# Designing a Minibinder for a Brevibacillus Cell Wall Hydrolase

The starting design is a small helical binder that lays its first helix against the target, a cell wall hydrolase from Brevibacillus. Its second helix and neighboring loops add polar contacts. All structures and changes in binding here are computed, not measured.

Target sequence: MAYPYGEPLENYDELEGRDSVDLLARIIYAEASTESKEGKRGVAFVIQNRKELVRNKAPHHKEFGKKATFESVILHPGQFNGAESDQMLKPVLKSKAWKDSLDIAQNLSDQDNPIGTCLWFNGVKVFQKNTTSNEKYYTGWGGKAKIVEREDIGDHVFFRVEGYSVTK

Starting design: QRVADMSDAELREEFRRRFAIRQRLFRMLMPVLRQRYGAEIDEEATAAMLNGMSIPELIQMAMQNFGSLSPEDQAYLRALLQ

Folding the sequences together gives this model.
């Protein structure tokens, strides 16, 4: 029996206008399928933090989405490599990874936020390449941005740089 | 044109363009990595690694493995780099 969420899609156009719980579950799966449930929650709360930042019209909010919706944040071009992948379209519905991703998405208000107000994540190797040798400054956008919040979970480094805040 | 300045239609088209490029690069690299690592490949970890890479990084990896790509994939990369 097919689940109502995560139905296999044939192309990326089918992501537009899709239910928020479905989109959130898909992006958690696509970005963190091999991560622990805590790591999956980390991805979920980056997206929630960005949505809240957009809702508050906090500094730089237009970089994260046009609307304070999960769709706008998740499908904002170039923000989530996983959103732009086949794993977004065809999650393996019997997998523990999918079941955990869906549980988090369906019950987000009941989940503990393991990453505070972080707004980005990189894989550990990408993060190391994209920071100064002391890992205090992010360099992946050209120049140096001071890292002011960081949480390492599994193979992800969650972070936020100076000048970005969920609130105004 | 910056993403922050795009209309809704422009955002949708940029998402489509990025998705198509990433999908093609992912599909060309998976067979190469399977061949390199053989039966011991961790499919999920490999997919996670590729999904964490930017489009320029995926292109660089594909170019590093150019000789192992099919003629069709080689042609795609040449066109993409023009």
């Amino acid at each position: 029996m097919a689940y109502p969420y995560g139905e296999p899609l044939e192309n990326y156009d089918e992501l537009e206008g899709r239910d928020s719980v479905d989109l959130l579950a898909r992006i958690i799966y696509a970005e963190a399928s091999t991560e622990s449930k805590e790591g999956k929650r980390g991805v979920a709360f980056v997206i929630q933090n960005r949505k809240e930042l957009v809702r508050n019209k906090a500094p730089h909010h237009k970089e994260f989405g046009k609307k304070a919706t999960f769709e706008s944040v998740i499908l904002h071009p170039g923000q989530f490599n996983g959103a732009e992948s086949d794993q977004m379209l065809k999650p393996v519905l019997k997998s523990k990874a999918w079941k955990d991703s869906l549980d988090i998405a369906q019950n987000l208000s009941d989940q503990d936020n393991p990453i505070g107000t972080c707004l980005w994540f990189n894989g550990v190797k990408v993060f190391q390449k994209n920071t100064t040798s002391n890992e205090k400054y992010y360099t992946g956008w050209g120049g140096k941005a001071k890292i002011v919040e960081r949480e390492d979970i599994g193979d992800h480094v969650f972070f936020r740089v100076e000048g970005y805040s969920v609130t105004k | 044109q910056r993403v922050a300045d795009m209309s809704d239609a422009e955002l949708r088209e940029e998402f489509r363009r990025r998705f198509a490029i990433r999908q093609r690069l992912f599909r060309m690299l998976m067979p190469v990595l399977r061949q390199r690592y053989g039966a011991e490949i961790d499919e999920e970890a490999t997919a996670a690694m590729l999904n964490g890479m930017s489009i320029p990084e995926l292109i660089q990896m594909a170019m590093q493995n150019f000789g192992s790509l099919s003629p069709e994939d080689q042609a795609y990369l040449r066109a993409l780099l023009q």

Every replacement is made in the binder, and each candidate is compared with the parent sequence, the best design so far.

## 1. Position 57

Problem: Does Glu57 to Gln improve binding, or is it a liability?

Solution: Neither; it's predicted to be neutral. Glu57, in the third helix, only grazes target Lys129, and Gln makes no lasting contact. The charge seems to matter little here, and the parent sequence stays.

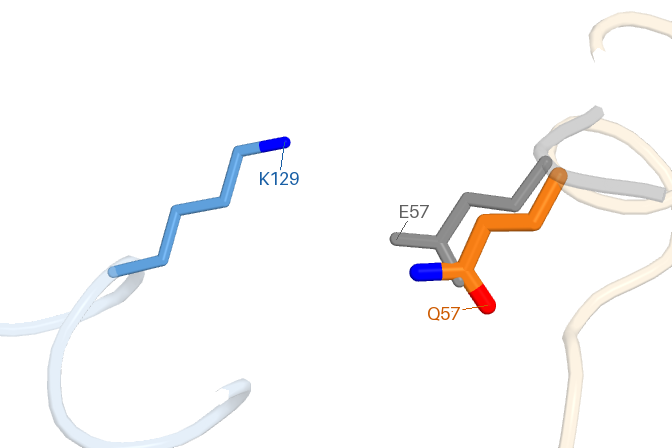
Glu57 to Gln beside target Lys129, with the old side chain gray, the new one orange and target residues blue. Each close-up shows one of several predicted models, with close polar atoms joined by dashes; some don't hold up in repeat predictions, and the text doesn't count them.

## 2. Positions 11 and 26

Problem: If we make Leu11 to Ala and Phe26 to Gln, do we lose affinity?

Solution: No, we gain predicted affinity. In the first helix, Ala11 keeps Leu's contact with target Pro77 but leaves Lys66, while Gln26 brushes target Ser85 where Phe had no steady partner. The backbone of binder Val3 and Ala4 now hydrogen-bonds to Lys66, although binder Arg22 loses its bond to the target's Asn81 backbone.

A smaller residue 11 may let the opening loop settle closer, but neither replacement is tested alone. This candidate becomes the parent sequence.

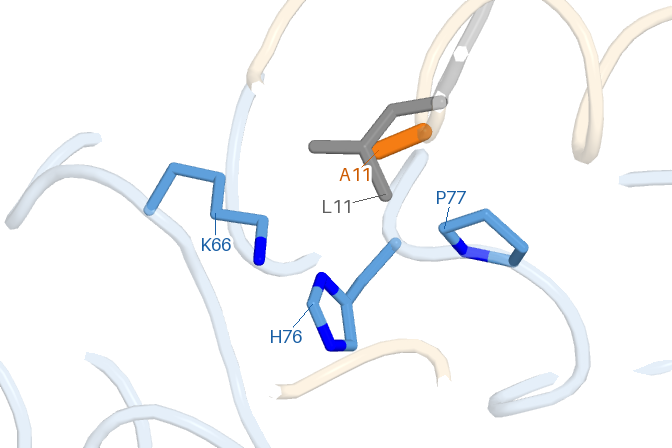
Leu11 to Ala, with target Lys66, His76 and Pro77.

## 3. Positions 7 and 47

Problem: Should Ser7 to Thr together with Ala47 to Ser be avoided?

Solution: Not necessarily; the pair is neutral in the prediction. Loop residue 7 still skims target Lys66, and residue 47 in the second helix still rests against target Gln87. These modest changes add no new contact and are not kept.

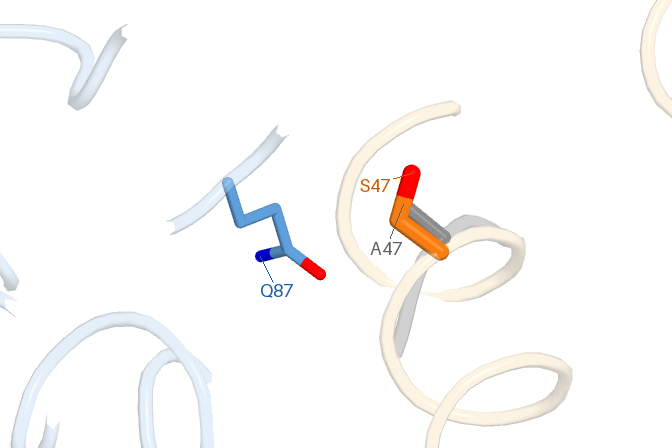
Ala47 to Ser, with target Gln87.

## 4. Positions 15 and 51

Problem: What do Phe15 to Ile and Asn51 to Tyr do to binding?

Solution: They greatly weaken predicted binding, leaving no reliable pose. In the parent sequence, Phe15 of the first helix nestles among target Leu15, Leu75, Pro77, Ala83 and Glu84. Asn51, in the second helix, hydrogen-bonds to target Ala30, Asn81, Ser85 and Gln87. Ile may underfill the first site and Tyr may crowd the second, but their effects cannot be separated.

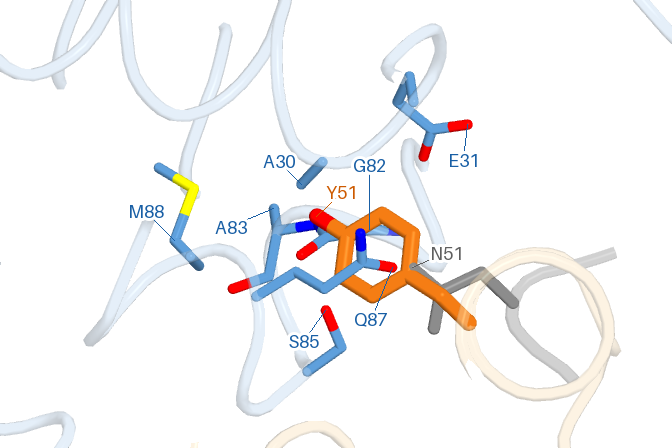
Asn51 to Tyr laid onto the parent sequence's pose, with target residues including Ala30, Ser85 and Gln87.

## 5. Positions 23 and 51

Problem: Do Gln23 to Asn and Asn51 to Gln improve binding, or are they a liability?

Solution: They're a severe predicted liability, and the binder cannot be placed with confidence. Both keep an amide but alter its reach. Shortening residue 23 in the first helix could break its hydrogen bond to target Asp86, while lengthening residue 51 could misalign its polar network. Either might be responsible.

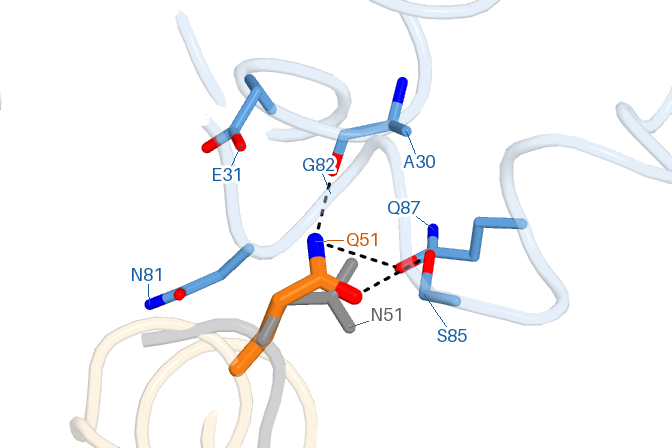
Asn51 to Gln, with target residues including Ala30, Asn81, Ser85 and Gln87.

## 6. Positions 5 and 15

Problem: If we make Asp5 to Tyr and Phe15 to Met, do we lose affinity?

Solution: Yes, predicted affinity falls. Met15 keeps target Pro77 and Ala83 and reaches Tyr12, but loses Leu15, Leu75 and Glu84. In the opening loop, Tyr5 gives up Asp's slight touch on target Lys66, and the backbone bonds from binder Val3 and Ala4 disappear. New salt bridges elsewhere apparently do not compensate, and both replacements remain suspects.

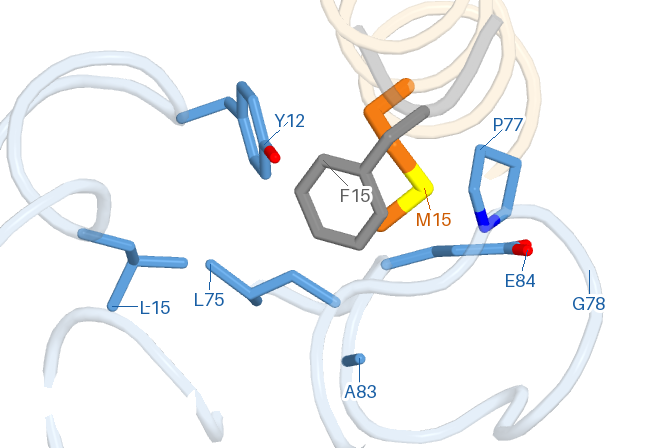
Phe15 to Met, with target residues including Tyr12, Leu15, Leu75, Pro77 and Ala83.

## 7. Position 18

Problem: Should Arg18 to Asn be avoided?

Solution: Yes, computed binding drops. From the first helix, Arg18 lies along target Pro77 and Gly78 and forms a salt bridge with Glu84. The short, neutral Asn contacts only Glu84, through packing and a hydrogen bond. This suggests that the site rewards length, positive charge or both.

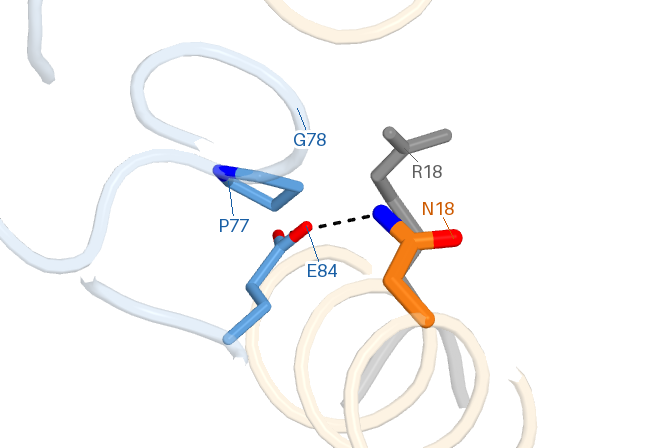
Arg18 to Asn, with target Pro77, Gly78 and Glu84.

## 8. Position 47

Problem: What does Ala47 to Tyr do to binding?

Solution: It strengthens predicted binding. Target Gln87 remains the partner, and the ring plausibly covers more of it than Ala or Ser can. Nearby, binder Glu44 trades a hydrogen bond to target Tyr29 for packing against Ser33. This candidate becomes the parent sequence.

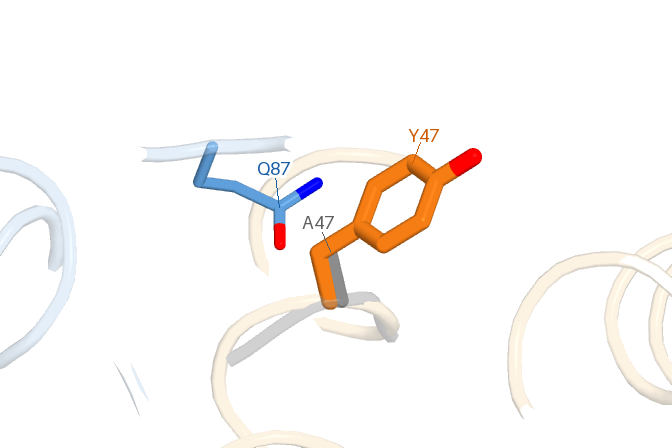
Ala47 to Tyr, with target Gln87.

## 9. Positions 4 and 18

Problem: Do Ala4 to Met and Arg18 to Pro improve binding, or are they a liability?

Solution: They're a major liability in the model, which finds no dependable pose. Loop residue Ala4 sits against target Lys62 and Glu63, where Met may be too bulky. Pro18 cannot form the salt bridge to target Glu84 and, lacking a backbone NH, may distort the first helix. Neither effect is isolated.

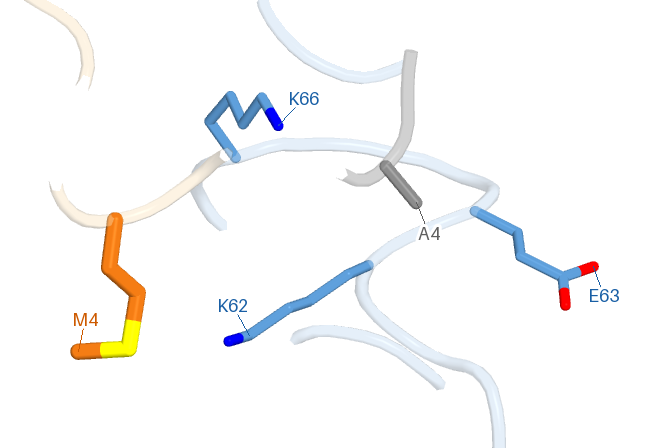
Ala4 to Met laid onto the parent sequence's pose, with target Lys62, Glu63 and Lys66.

## 10. Positions 16 and 54

Problem: If we make Arg16 to His and Ser54 to Glu, do we lose affinity?

Solution: No, we are predicted to gain it. His16, in the first helix, still packs against target Tyr12, but exchanges Arg's salt bridges to target Asp13 and Glu16 for a hydrogen bond to Glu16. In the loop after the second helix, Glu54 hydrogen-bonds to target Asn81, which Ser hardly reached. The new bond may outweigh the lost charge pairing, though the credit cannot be divided. This candidate becomes the parent sequence.

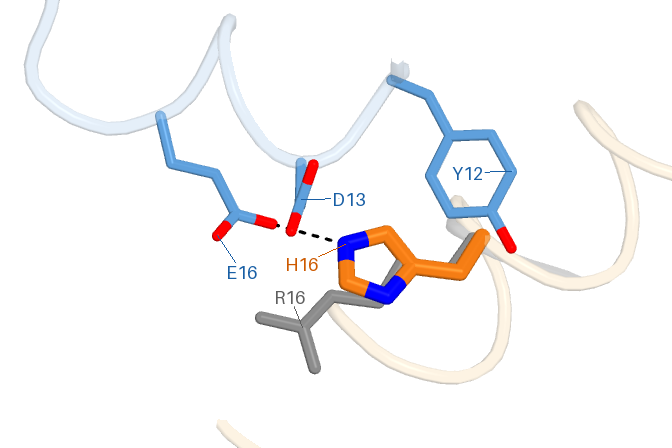
Arg16 to His, with target Tyr12, Asp13 and Glu16.

## 11. Positions 19 and 44

Problem: Should Phe19 to Tyr together with Glu44 to Asp be avoided?

Solution: Yes, predicted binding drops sharply. Phe19, in the first helix, fits among target Tyr12, Ala83, Glu84, Ser85 and Leu89. Tyr loses Ala83 and Ser85, and binder Phe15 slips off target Leu15. In the second helix, Asp44 hydrogen-bonds to target Tyr29 and Gln87, where Glu made only light contacts. The added hydroxyl may disturb a snug fit, but Asp44 could contribute to the loss.

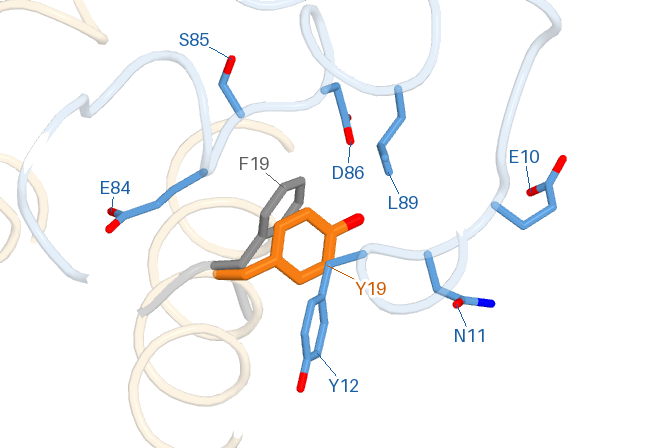
Phe19 to Tyr, with target residues including Tyr12, Glu84, Ser85 and Leu89.

## 12. Position 51

Problem: What does Asn51 to Gly do to binding?

Solution: It weakens modelled binding substantially. Asn51's hydrogen bonds to target Gln87 and the Ala30 backbone vanish, as do the backbone bonds from binder residues 51 and 53 to target Asn81. Bonds gained elsewhere do not rescue it. With Tyr and Gln also faring badly in paired replacements, the site appears to need a compact amide.

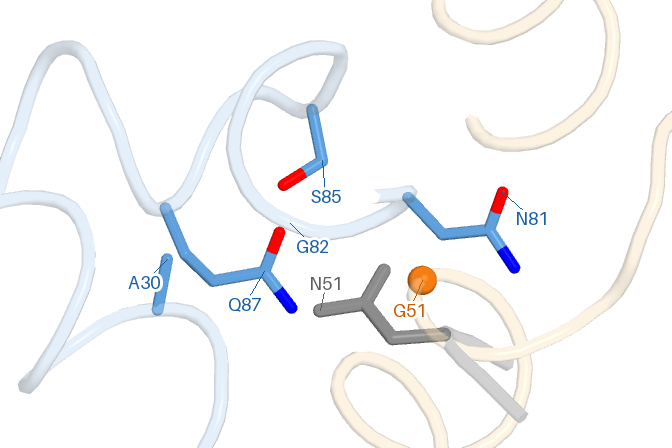
Asn51 to Gly, with target Ala30, Asn81, Gly82, Ser85 and Gln87.

## 13. Position 19

Problem: Does Phe19 to Leu improve binding, or is it a liability?

Solution: It's a large predicted liability. Leu keeps target Tyr12 and Glu84 but loses Ala83, Ser85 and Leu89, and binder Phe15 again leaves target Leu15. Being hydrophobic is apparently not enough, since the shorter, branched side chain does not span this site.

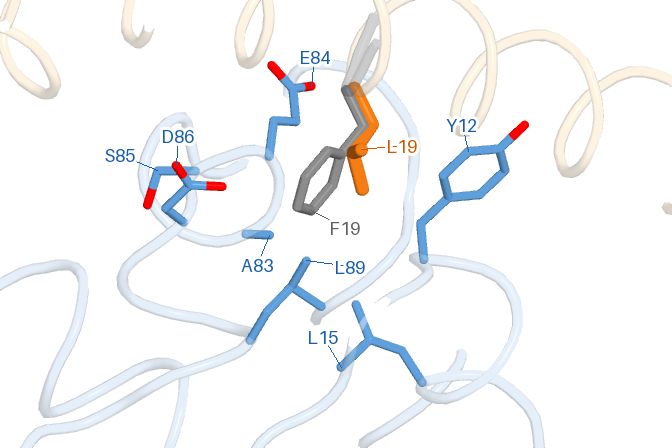
Phe19 to Leu, with target residues including Tyr12, Ala83, Glu84, Ser85 and Leu89.

## 14. Positions 18 and 45

Problem: If we make Arg18 to Phe and Ala45 to Gln, do we lose affinity?

Solution: Yes, expected affinity falls steeply. Phe18 retains the packing against target Pro77, Gly78 and Glu84 but loses the salt bridge, and binder Phe15 parts from target Leu15. Residue 45, in the second helix, only brushes target Thr34 either way. The missing charge is a likely cause, consistent with Asn18, although Gln45 is not ruled out.

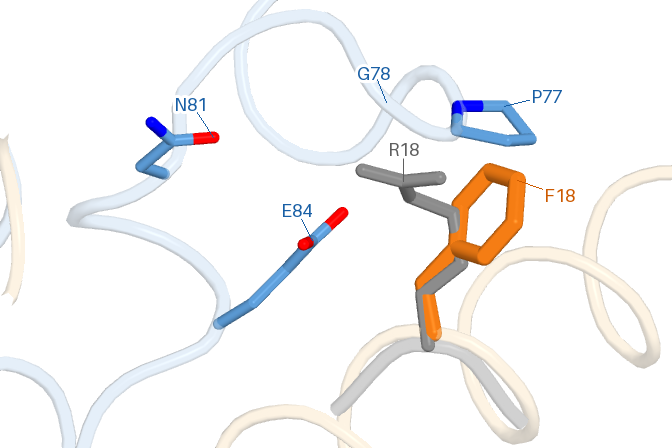
Arg18 to Phe, with target Pro77, Gly78, Asn81 and Glu84.

## 15. Positions 19 and 22

Problem: Should Phe19 to Tyr together with Arg22 to Tyr be avoided?

Solution: Yes, computed binding drops heavily, and no trustworthy pose emerges. In the parent sequence, Arg22 reaches from the first helix to hydrogen-bond with target Asn81 and lie against Glu84. A rigid ring may suit that polar surface poorly, but Tyr19 is already under suspicion, so the cost of Tyr22 is unclear.

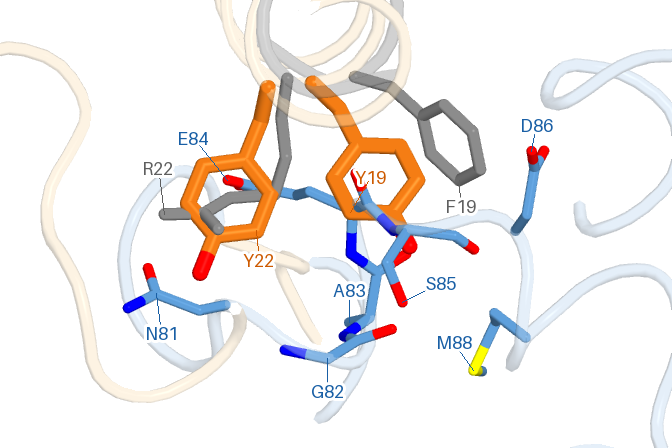
Phe19 to Tyr and Arg22 to Tyr laid onto the parent sequence's pose, with target residues Asn81 through Asp86 and Met88.

## 16. Position 19

Problem: What does Phe19 to Met do to binding?

Solution: It weakens predicted binding, though less than Leu does. Met keeps target Tyr12, Glu84 and Leu89, the last of which Leu misses. Like Leu and Tyr, however, it loses Ala83 and Ser85, and binder Phe15 loses target Leu15. Phenylalanine's flat, unsubstituted ring seems to fit best.

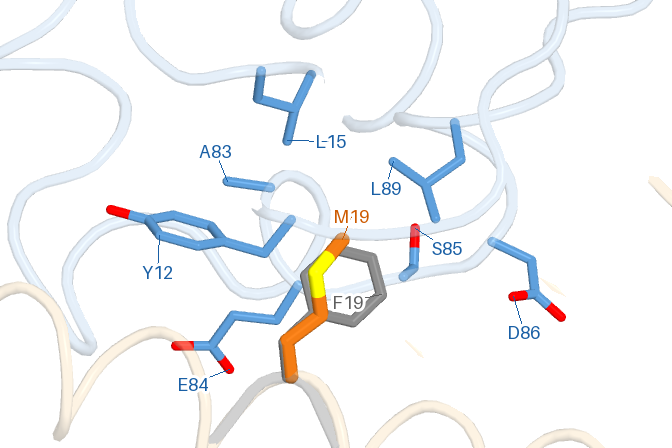
Phe19 to Met, with target residues including Tyr12, Ala83, Glu84, Ser85 and Leu89.

## What this target wants

The best design is candidate 10, which carries Leu11 to Ala, Phe26 to Gln, Ala47 to Tyr, Arg16 to His and Ser54 to Glu. It is predicted to bind far better than the start, with a confidently modelled interface.

Final design: QRVADMSDAEAREEFHRRFAIRQRLQRMLMPVLRQRYGAEIDEEATYAMLNGMEIPELIQMAMQNFGSLSPEDQAYLRALLQ

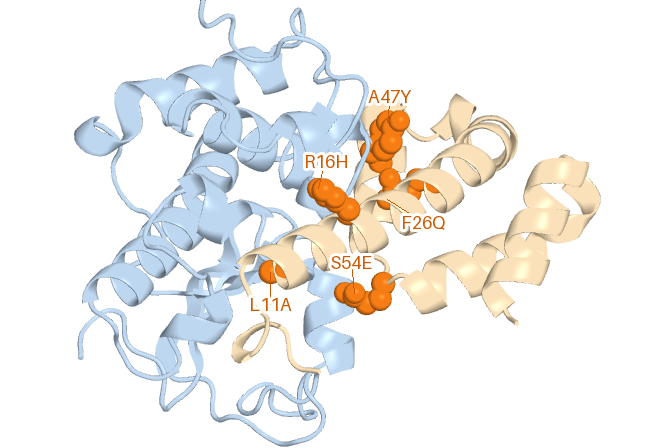
The final complex, with the target pale blue, the binder pale orange and side chains that differ from the start as orange spheres.

The predictions favor a binder with Phe19 between target Tyr12 and Leu89, a long, positive Arg18 against target Glu84, and the compact amide of Asn51 near target Ala30, Asn81 and Gln87. Each is supported by a single replacement. Phe15 in its largely hydrophobic site, and the long polar side chains of Arg22 and Gln23, also look worth keeping, although they are changed only in pairs.

Around this core, the predictions favor an aromatic Tyr47 against target Gln87, a small Ala11 together with Gln26, and His16 together with a Glu54 that reaches target Asn81. They argue against resizing residue 51, removing the charge at 18, or exchanging either central phenylalanine, even for another hydrophobic residue.